A greasy patch of β-strand poses a chemical problem: its side chains have to be shielded from water, while the charged groups around it still need water or a partner. The patch here, rich in leucines and aromatic rings, belonged to a bacterial 6-phosphogluconolactonase, and the binder was a nanobody. All structures and binding outcomes below were computed, not measured.

Target: MFDWILLGVGADGHTASLFPGQTNYDDANLSLVAAHPESGQLRVSKTARVLEAAKRISYLVLGAGKADIVEEINSSPANVLPYPAAKIHAKAGLTEWYLDLDAAAKIA

Starting nanobody, numbered sequentially: QVQLQESGGGLVQAGGSLRLSCAASGSLFDLDVLGWYRQAPGKQRELVAVIYDDITLEADSVKGRFTISRDNAKNTVYLQMDSLRPEDTAVYYCNAFDTDYPDDQYWGQGTQVTVSS

Structure prediction before any mutation:
Amino acid sequence: MFDWILLGVGADGHTASLFPGQTNYDDANLSLVAAHPESGQLRVSKTARVLEAAKRISYLVLGAGKADIVEEINSSPANVLPYPAAKIHAKAGLTEWYLDLDAAAKIA
Amino acid sequence: QVQLQESGGGLVQAGGSLRLSCAASGSLFDLDVLGWYRQAPGKQRELVAVIYDDITLEADSVKGRFTISRDNAKNTVYLQMDSLRPEDTAVYYCNAFDTDYPDDQYWGQGTQVTVSS
């Protein structure tokens, strides 16, 4: 179990190596191997279950290239979006979002 | 290519202070997130503090005692550790990455901090 996990957000809504459309949120394993959807490169990731067990999750989101995904996540209920970054939160703990001004440009 | 090297560890009595340094070779300016992790014997490596842009965050266990900072002119990130406790004993690792490429994380080799009671 992790006390504090730091996550990024891809412009496509992925986090860690958990990608939209291919993430099994009920995976009982501690880790998985995923292929990056554009490059095909294999990556090892913690499962959603491991991430959601953390006591504190901090999403760090920087730059204007993230403004669209931030706007979409902010304006939509999490359960209707295909994005792991919209769904994964600390189930028994704190989930925080830290944005710079460029990333937050469409929600300020 | 970024290479990270920690220094400043050592033996210190409880209540004392240490300042860790992490010197980077290569381009530290391209990396968004700079942090310190620690690993005590028999425990998982844990995040202690992180700095990105002008924002700093600390783990709850060190908030108010540890301060992360950076000096871009020296290509160096620091961890000021005050009011040290025996439970702070660990190997401390410097970490850096770009949020656009989070799989390309860079780690130093670590520096030992030992806090005696």

At the start, the binder's CDR2 lay across the target's Trp4, Leu60, Leu62 and Tyr98, while its CDR3 formed salt bridges with Arg43 and Lys66. Each trial altered the working design, meaning the best so far.

Carrying p.Val50Phe + p.Tyr52Phe, the binder was predicted to attach more firmly in trial 1. In CDR2, Val50 had rested on the target's Trp4, whereas Phe50 also reached Leu6 and Leu60. Phe52 kept the tyrosine's contacts without its hydroxyl. Broader nonpolar coverage may have helped, though neither swap was tested alone. Both entered the working design.

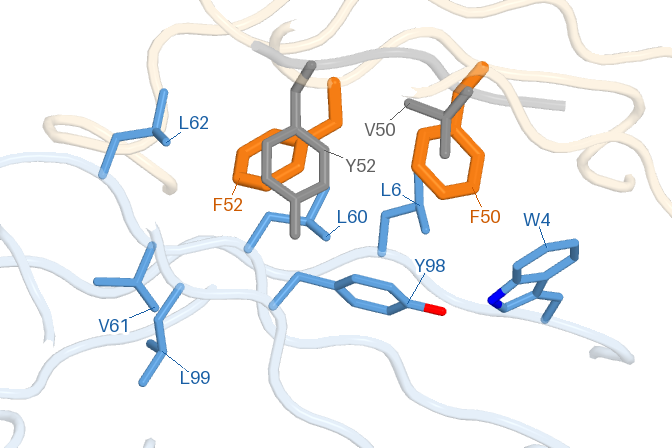
The swaps p.Val50Phe + p.Tyr52Phe near target Trp4, Leu6, Leu60 and Tyr98, with old side chains gray, new ones orange and target residues blue. Only one of the repeated predictions is pictured each time, with dashes for its possible hydrogen bonds; the text goes by what most predictions agree on, which may be fewer bonds.

In trial 2, p.Phe52Leu + p.Asp103Gly + p.Asp104Ser reduced predicted engagement. Leu52 fell short of the target's Tyr98. In CDR3, both aspartates' salt bridges to the target's Arg43 disappeared, leaving a hydrogen bond from Ser104, and Gly103 gave up the hold around His14. The working design stood.

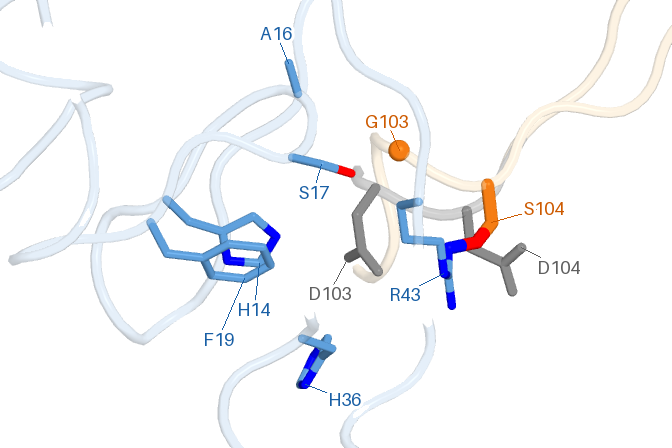
The swaps p.Asp103Gly + p.Asp104Ser near target His14, Ser17 and Arg43.

Trial 3 introduced p.Val33Phe + p.Asp100Gly, a large setback for modelled binding. Val33 in CDR1 had touched the target's Leu60, and the binder's Asp100 had paired with Lys66. No reliable complex emerged, so crowding and a lost charge pair were only possible explanations.

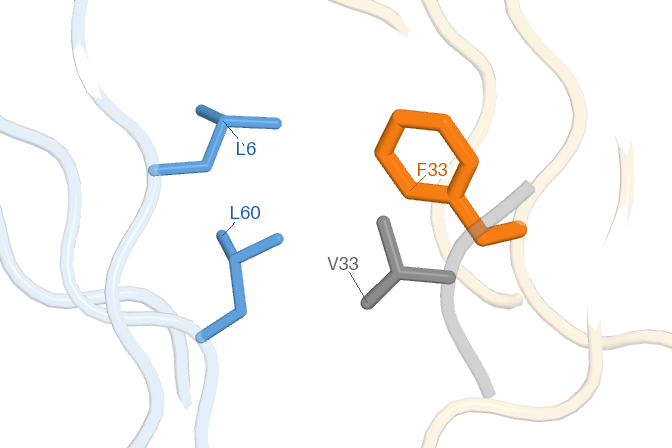
The swap p.Val33Phe beside target Leu6 and Leu60.

With p.Leu57Val + p.Thr99Ile, trial 4 stabilized the computed complex. Val57 stayed on the target's Trp4 and Tyr98. In CDR3, Ile99 traded threonine's backbone hydrogen bond to the target's Lys66 for packing against Leu7 and Gly8, while keeping Leu60. The binder's Phe50 and Ile55 also reached Tyr98, suggesting a closer nonpolar fit. Both swaps were kept.

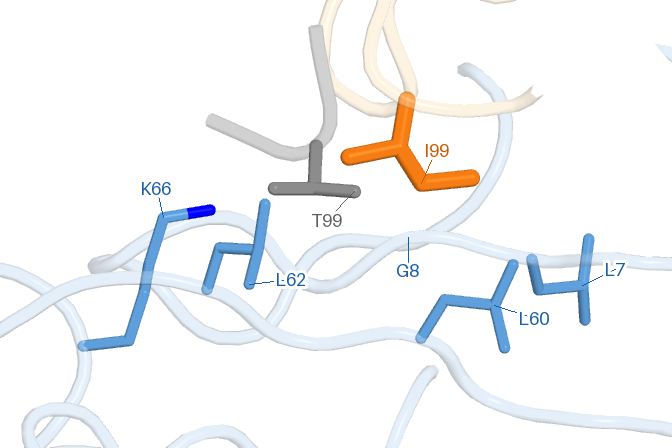
The swap p.Thr99Ile near target Leu7, Gly8, Leu60 and Lys66.

Once p.Phe52Asp + p.Tyr101Trp was made in trial 5, binding was expected to fall sharply. The model could not place the binder with confidence. Its Tyr101 had made no steady contact, but Phe52 had covered the target's Leu60, Val61, Leu62 and Tyr98, where a carboxylate would probably lose water without finding a partner.

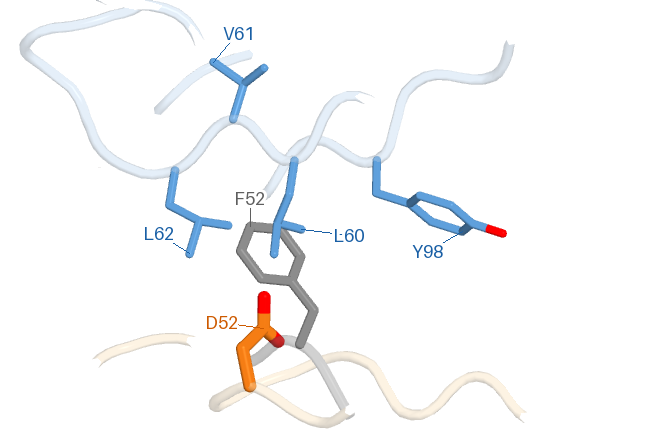
The swap p.Phe52Asp among target Leu60, Val61, Leu62 and Tyr98.

Trial 6's binder, carrying p.Asp32Met + p.Val57Met + p.Glu58Val, was predicted to hold less firmly. Met32 left the target's Leu62, Met57 kept Trp4 and Tyr98, and Val58 remained as marginal as the glutamate. Both CDR2 phenylalanines lost Tyr98, so the added hydrophobic residues seemed to loosen the existing fit.

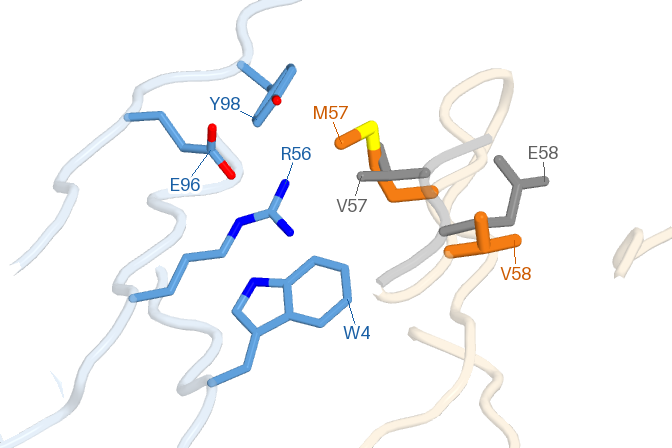
The swaps p.Val57Met + p.Glu58Val near target Trp4, Arg56 and Tyr98.

The effect of p.Phe52Val + p.Phe97Leu in trial 7 was weaker modelled engagement. Val52 retained only Leu62 of the target residues that the ring had covered, and was probably too short. Phe97 in CDR3 had merely grazed the target's Leu6, and Leu97 found no steady contact.

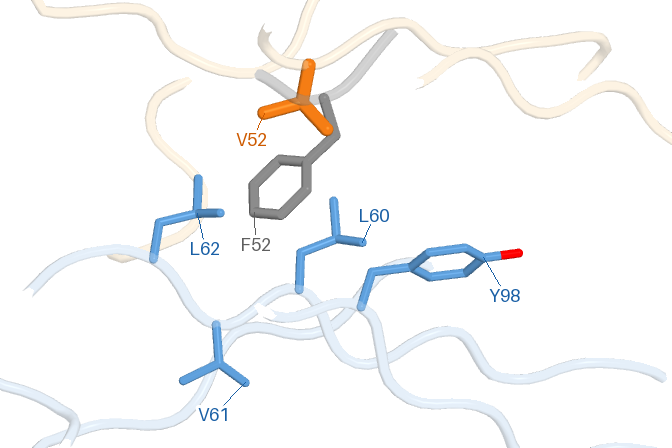
The swap p.Phe52Val among target Leu60, Val61, Leu62 and Tyr98.

In trial 8, p.Phe50Trp + p.Glu58Pro was roughly neutral for predicted binding. Trp50 covered the same target residues as phenylalanine, so a larger ring apparently fitted, and Pro58 only brushed Trp4. The binder's Asp103 gained a salt bridge to Lys46, while its Phe52 lost Tyr98. Neither swap was kept.

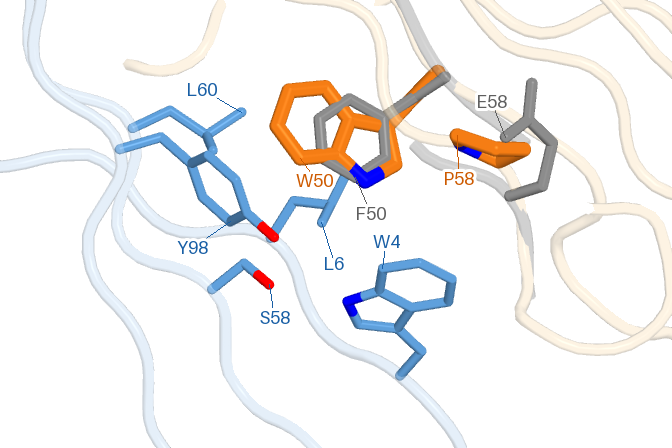
The swaps p.Phe50Trp + p.Glu58Pro near target Trp4, Leu6, Leu60 and Tyr98.

Trial 9, p.Phe50Val + p.Val57Leu + p.Asp100Glu, left the computed complex about as stable. Val50 lost the target's Leu60 and Tyr98, Leu57 kept Trp4 and Tyr98, and Glu100 preserved the bridge to Lys66. The binder's Glu58 regained a backbone hydrogen bond to Arg56. A ring at position 50 was evidently dispensable in this combination, but the working design stayed.

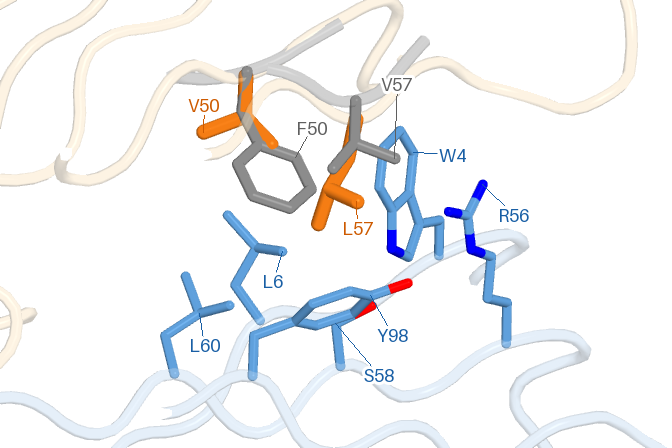
The swaps p.Phe50Val + p.Val57Leu near target Trp4, Leu6, Leu60 and Tyr98.

With p.Phe52Leu + p.Asp103Asn in trial 10, binding was expected to stay about level. This time Leu52 reached the target's Tyr98 as well as Leu60 and Leu62, and Asn103 replaced an aspartate that by now hardly touched the target. Trial 2's decline may therefore have owed more to its CDR3 swaps, although the background differed. Nothing was carried forward.

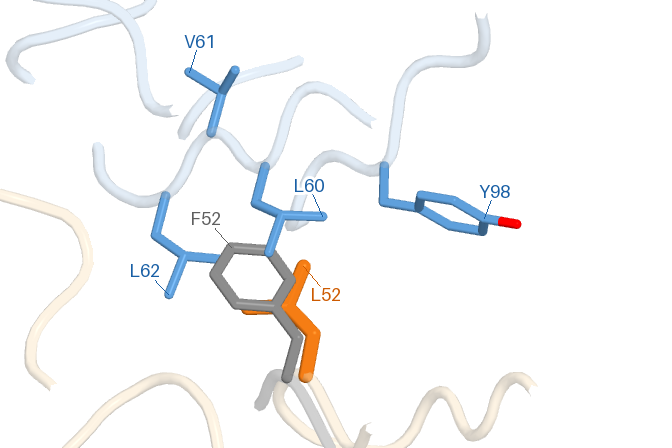
The swap p.Phe52Leu among target Leu60, Val61, Leu62 and Tyr98.

Carrying p.Asp32Leu + p.Phe50Tyr + p.Phe52Gly, the binder of trial 11 was predicted to attach far less firmly. It had no dependable placement. Asp32 and Phe52 had both touched the target's Leu62, and glycine left no side chain to do so. Tyr50 also brought a hydroxyl to a nonpolar surface, but the effects could not be separated.

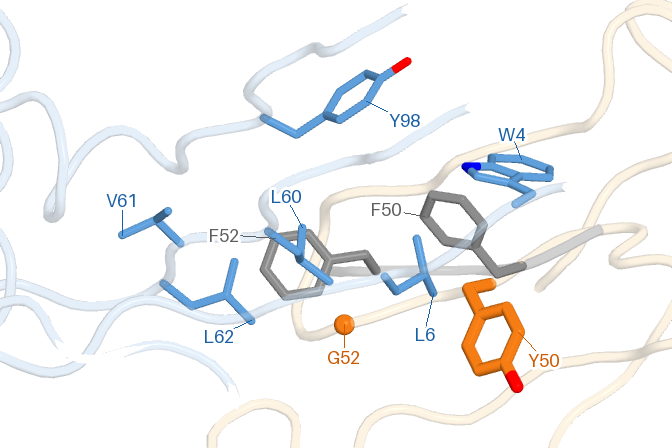
The swaps p.Phe50Tyr + p.Phe52Gly near target Trp4, Leu60, Leu62 and Tyr98.

In trial 12, p.Phe50Glu + p.Asp53Thr greatly reduced predicted engagement. Again no credible complex formed. Thr53 removed a charge that had sat near the target's Asp100, but Glu50 put one where the ring had met Trp4, Leu6, Leu60 and Tyr98, probably a costly place to bury it.

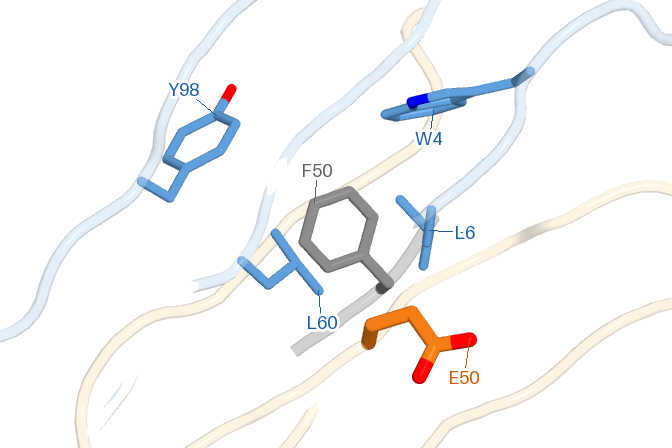
The swap p.Phe50Glu among target Trp4, Leu6, Leu60 and Tyr98.

Trial 13 introduced p.Val33Phe + p.Phe52Ile, a major setback for modelled binding. Phe33 added the target's Leu6, and Ile52 kept Leu60, Leu62 and Tyr98. The binder's Phe50 lost Tyr98 and its Ile99 shifted from Leu7 and Gly8 toward Leu62. These contacts hardly explained so large a drop, though Phe33, shared with trial 3, may have displaced its neighbors.

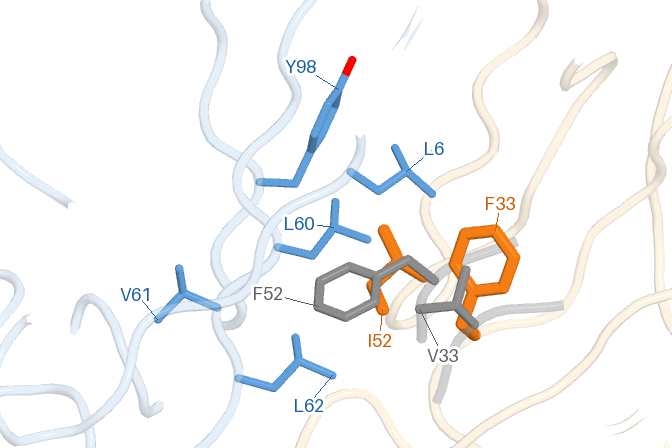
The swaps p.Val33Phe + p.Phe52Ile near target Leu6, Leu60, Leu62 and Tyr98.

With p.Phe50Val + p.Val57Arg + p.Ile99Ser, trial 14 severely destabilized the computed complex. No trustworthy arrangement remained to inspect. Val50 had been tolerated before, so suspicion fell on Arg57, which brought charge to the target's Trp4 and Tyr98, and on Ser99, which removed bulk beside Leu60.

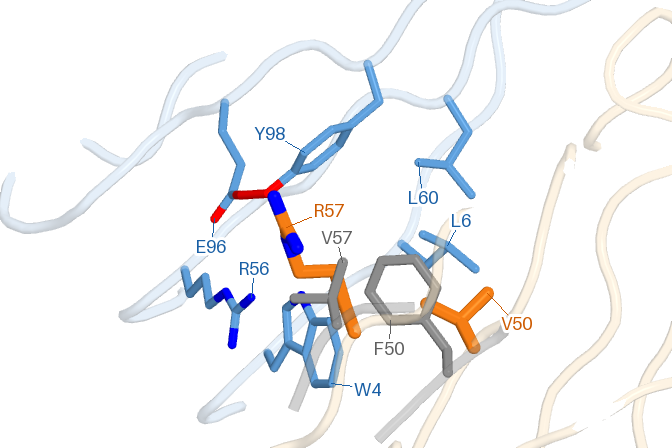
The swaps p.Phe50Val + p.Val57Arg near target Trp4, Arg56, Leu60 and Tyr98.

After p.Asp53Glu + p.Asp103Glu in trial 15, expected binding was much the same. Glu53 still touched the target's Leu62 and still faced the like charge of its Asp100. Glu103 reached Arg43 for a salt bridge, perhaps too exposed to water to be worth much. The working design stood.

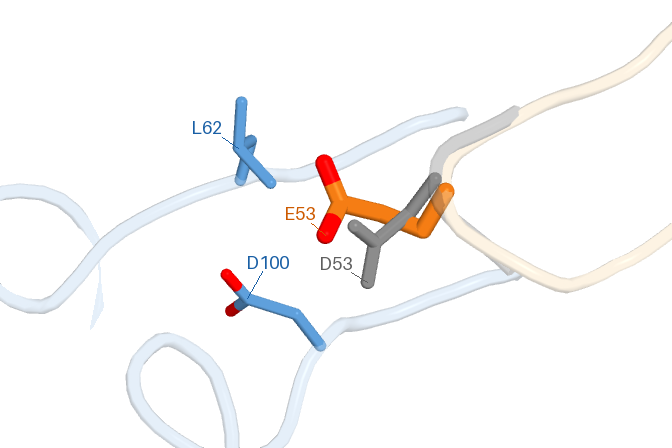
The swap p.Asp53Glu beside target Leu62 and Asp100.

Trial 16's binder, with p.Phe50His + p.Asp100Leu, was predicted to hold less firmly. The more polar His50 lost the target's Tyr98, and Leu100 exchanged the Lys66 salt bridge for contact with Gly8. The binder's Asp32 and Val33 also lost their contacts. Either swap could have been responsible.

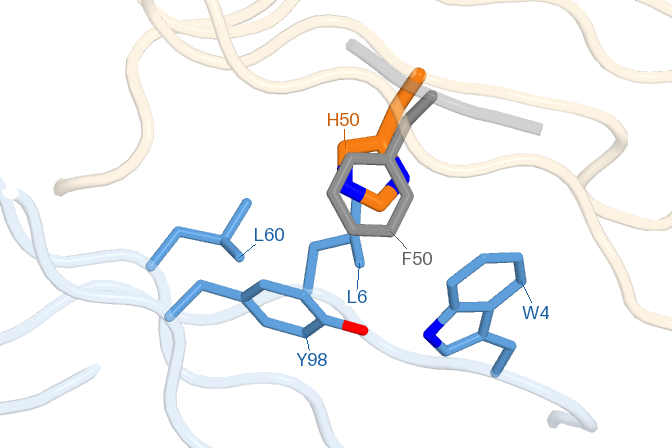
The swap p.Phe50His among target Trp4, Leu6, Leu60 and Tyr98.

In trial 17, p.Asp54Gly + p.Val57Pro + p.Glu58Tyr improved predicted engagement. Position 54 made no steady contact before or after, Pro57 stayed on the target's Trp4 and Tyr98, and Tyr58 made a backbone hydrogen bond to Arg56. The binder's Asp53 now touched the target's Asp100 without the earlier close approach of charges. Glycine and proline may have reshaped CDR2 favorably. All three swaps joined the working design.

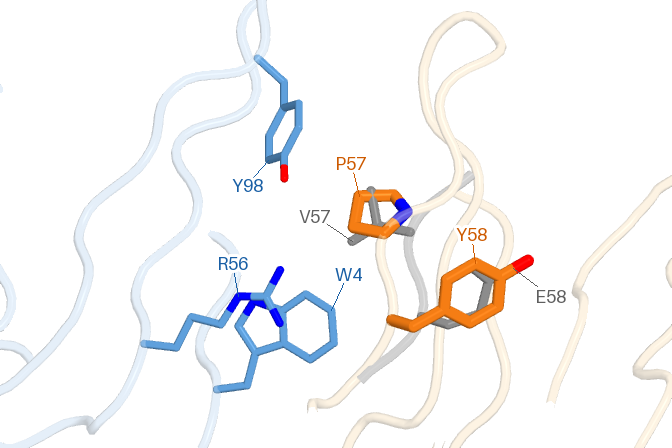
The swaps p.Val57Pro + p.Glu58Tyr near target Trp4, Arg56 and Tyr98.

Trial 18 introduced p.Ile55Thr + p.Tyr58Asp + p.Ile99Tyr, a roughly neutral change for modelled binding. Thr55 nearly lost the target's Tyr98, while Asp58 kept the backbone bond to Arg56, which evidently needed no ring. Tyr99 added Val61, Leu62 and hydrogen bonds to the target's backbone, but the binder's salt bridge to Lys66 vanished. Gains and losses may have cancelled, and the swaps were not kept.

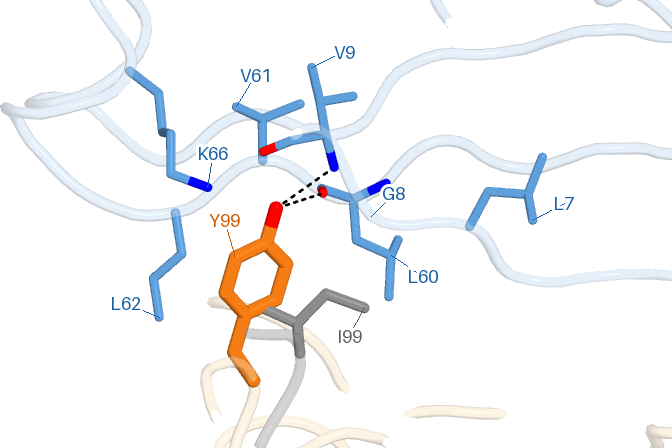
The swap p.Ile99Tyr near target Gly8, Val9, Leu60, Val61 and Leu62.

The best design overall came from trial 17 and differed from the start by p.Val50Phe + p.Tyr52Phe + p.Asp54Gly + p.Leu57Pro + p.Glu58Tyr + p.Thr99Ile. Its predicted binding was far better than the starting nanobody's, although the modelled interface earned only moderate confidence.

Final sequence: QVQLQESGGGLVQAGGSLRLSCAASGSLFDLDVLGWYRQAPGKQRELVAFIFDGITPYADSVKGRFTISRDNAKNTVYLQMDSLRPEDTAVYYCNAFDIDYPDDQYWGQGTQVTVSS

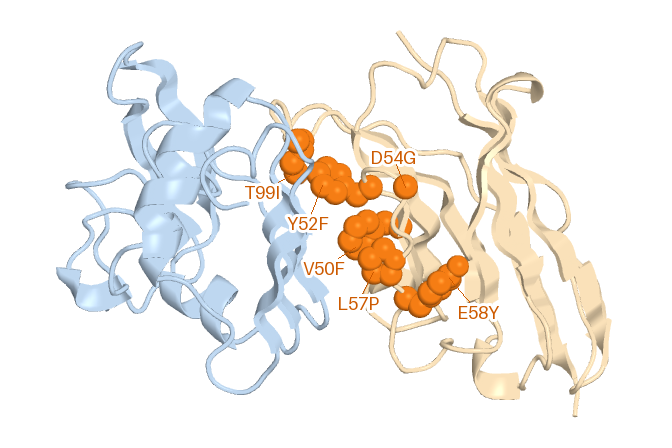
The final complex, with the target pale blue, the binder pale orange and side chains that differ from the start as orange spheres.

The predictions favored nonpolar coverage of the target's Trp4, Leu6, Leu60, Leu62 and Tyr98, carried mainly by binder positions 50, 52, 57 and 99. Phenylalanine suited 50, with tryptophan or valine tolerated in some combinations. Position 52 did best with phenylalanine, with leucine a possible substitute. A compact valine or proline suited 57, and isoleucine or tyrosine suited 99. At the rim, the models favored a small side chain at binder position 33, a backbone hydrogen bond from 58 to the target's Arg56, and an acid at 100 facing Lys66, though neither polar contact was indispensable.

The swaps to avoid, all judged in combination with others, were charges at binder positions 50, 52 or 57, a much smaller residue at 52, and phenylalanine at 33. Extra salt bridges from position 103 brought no clear predicted gain.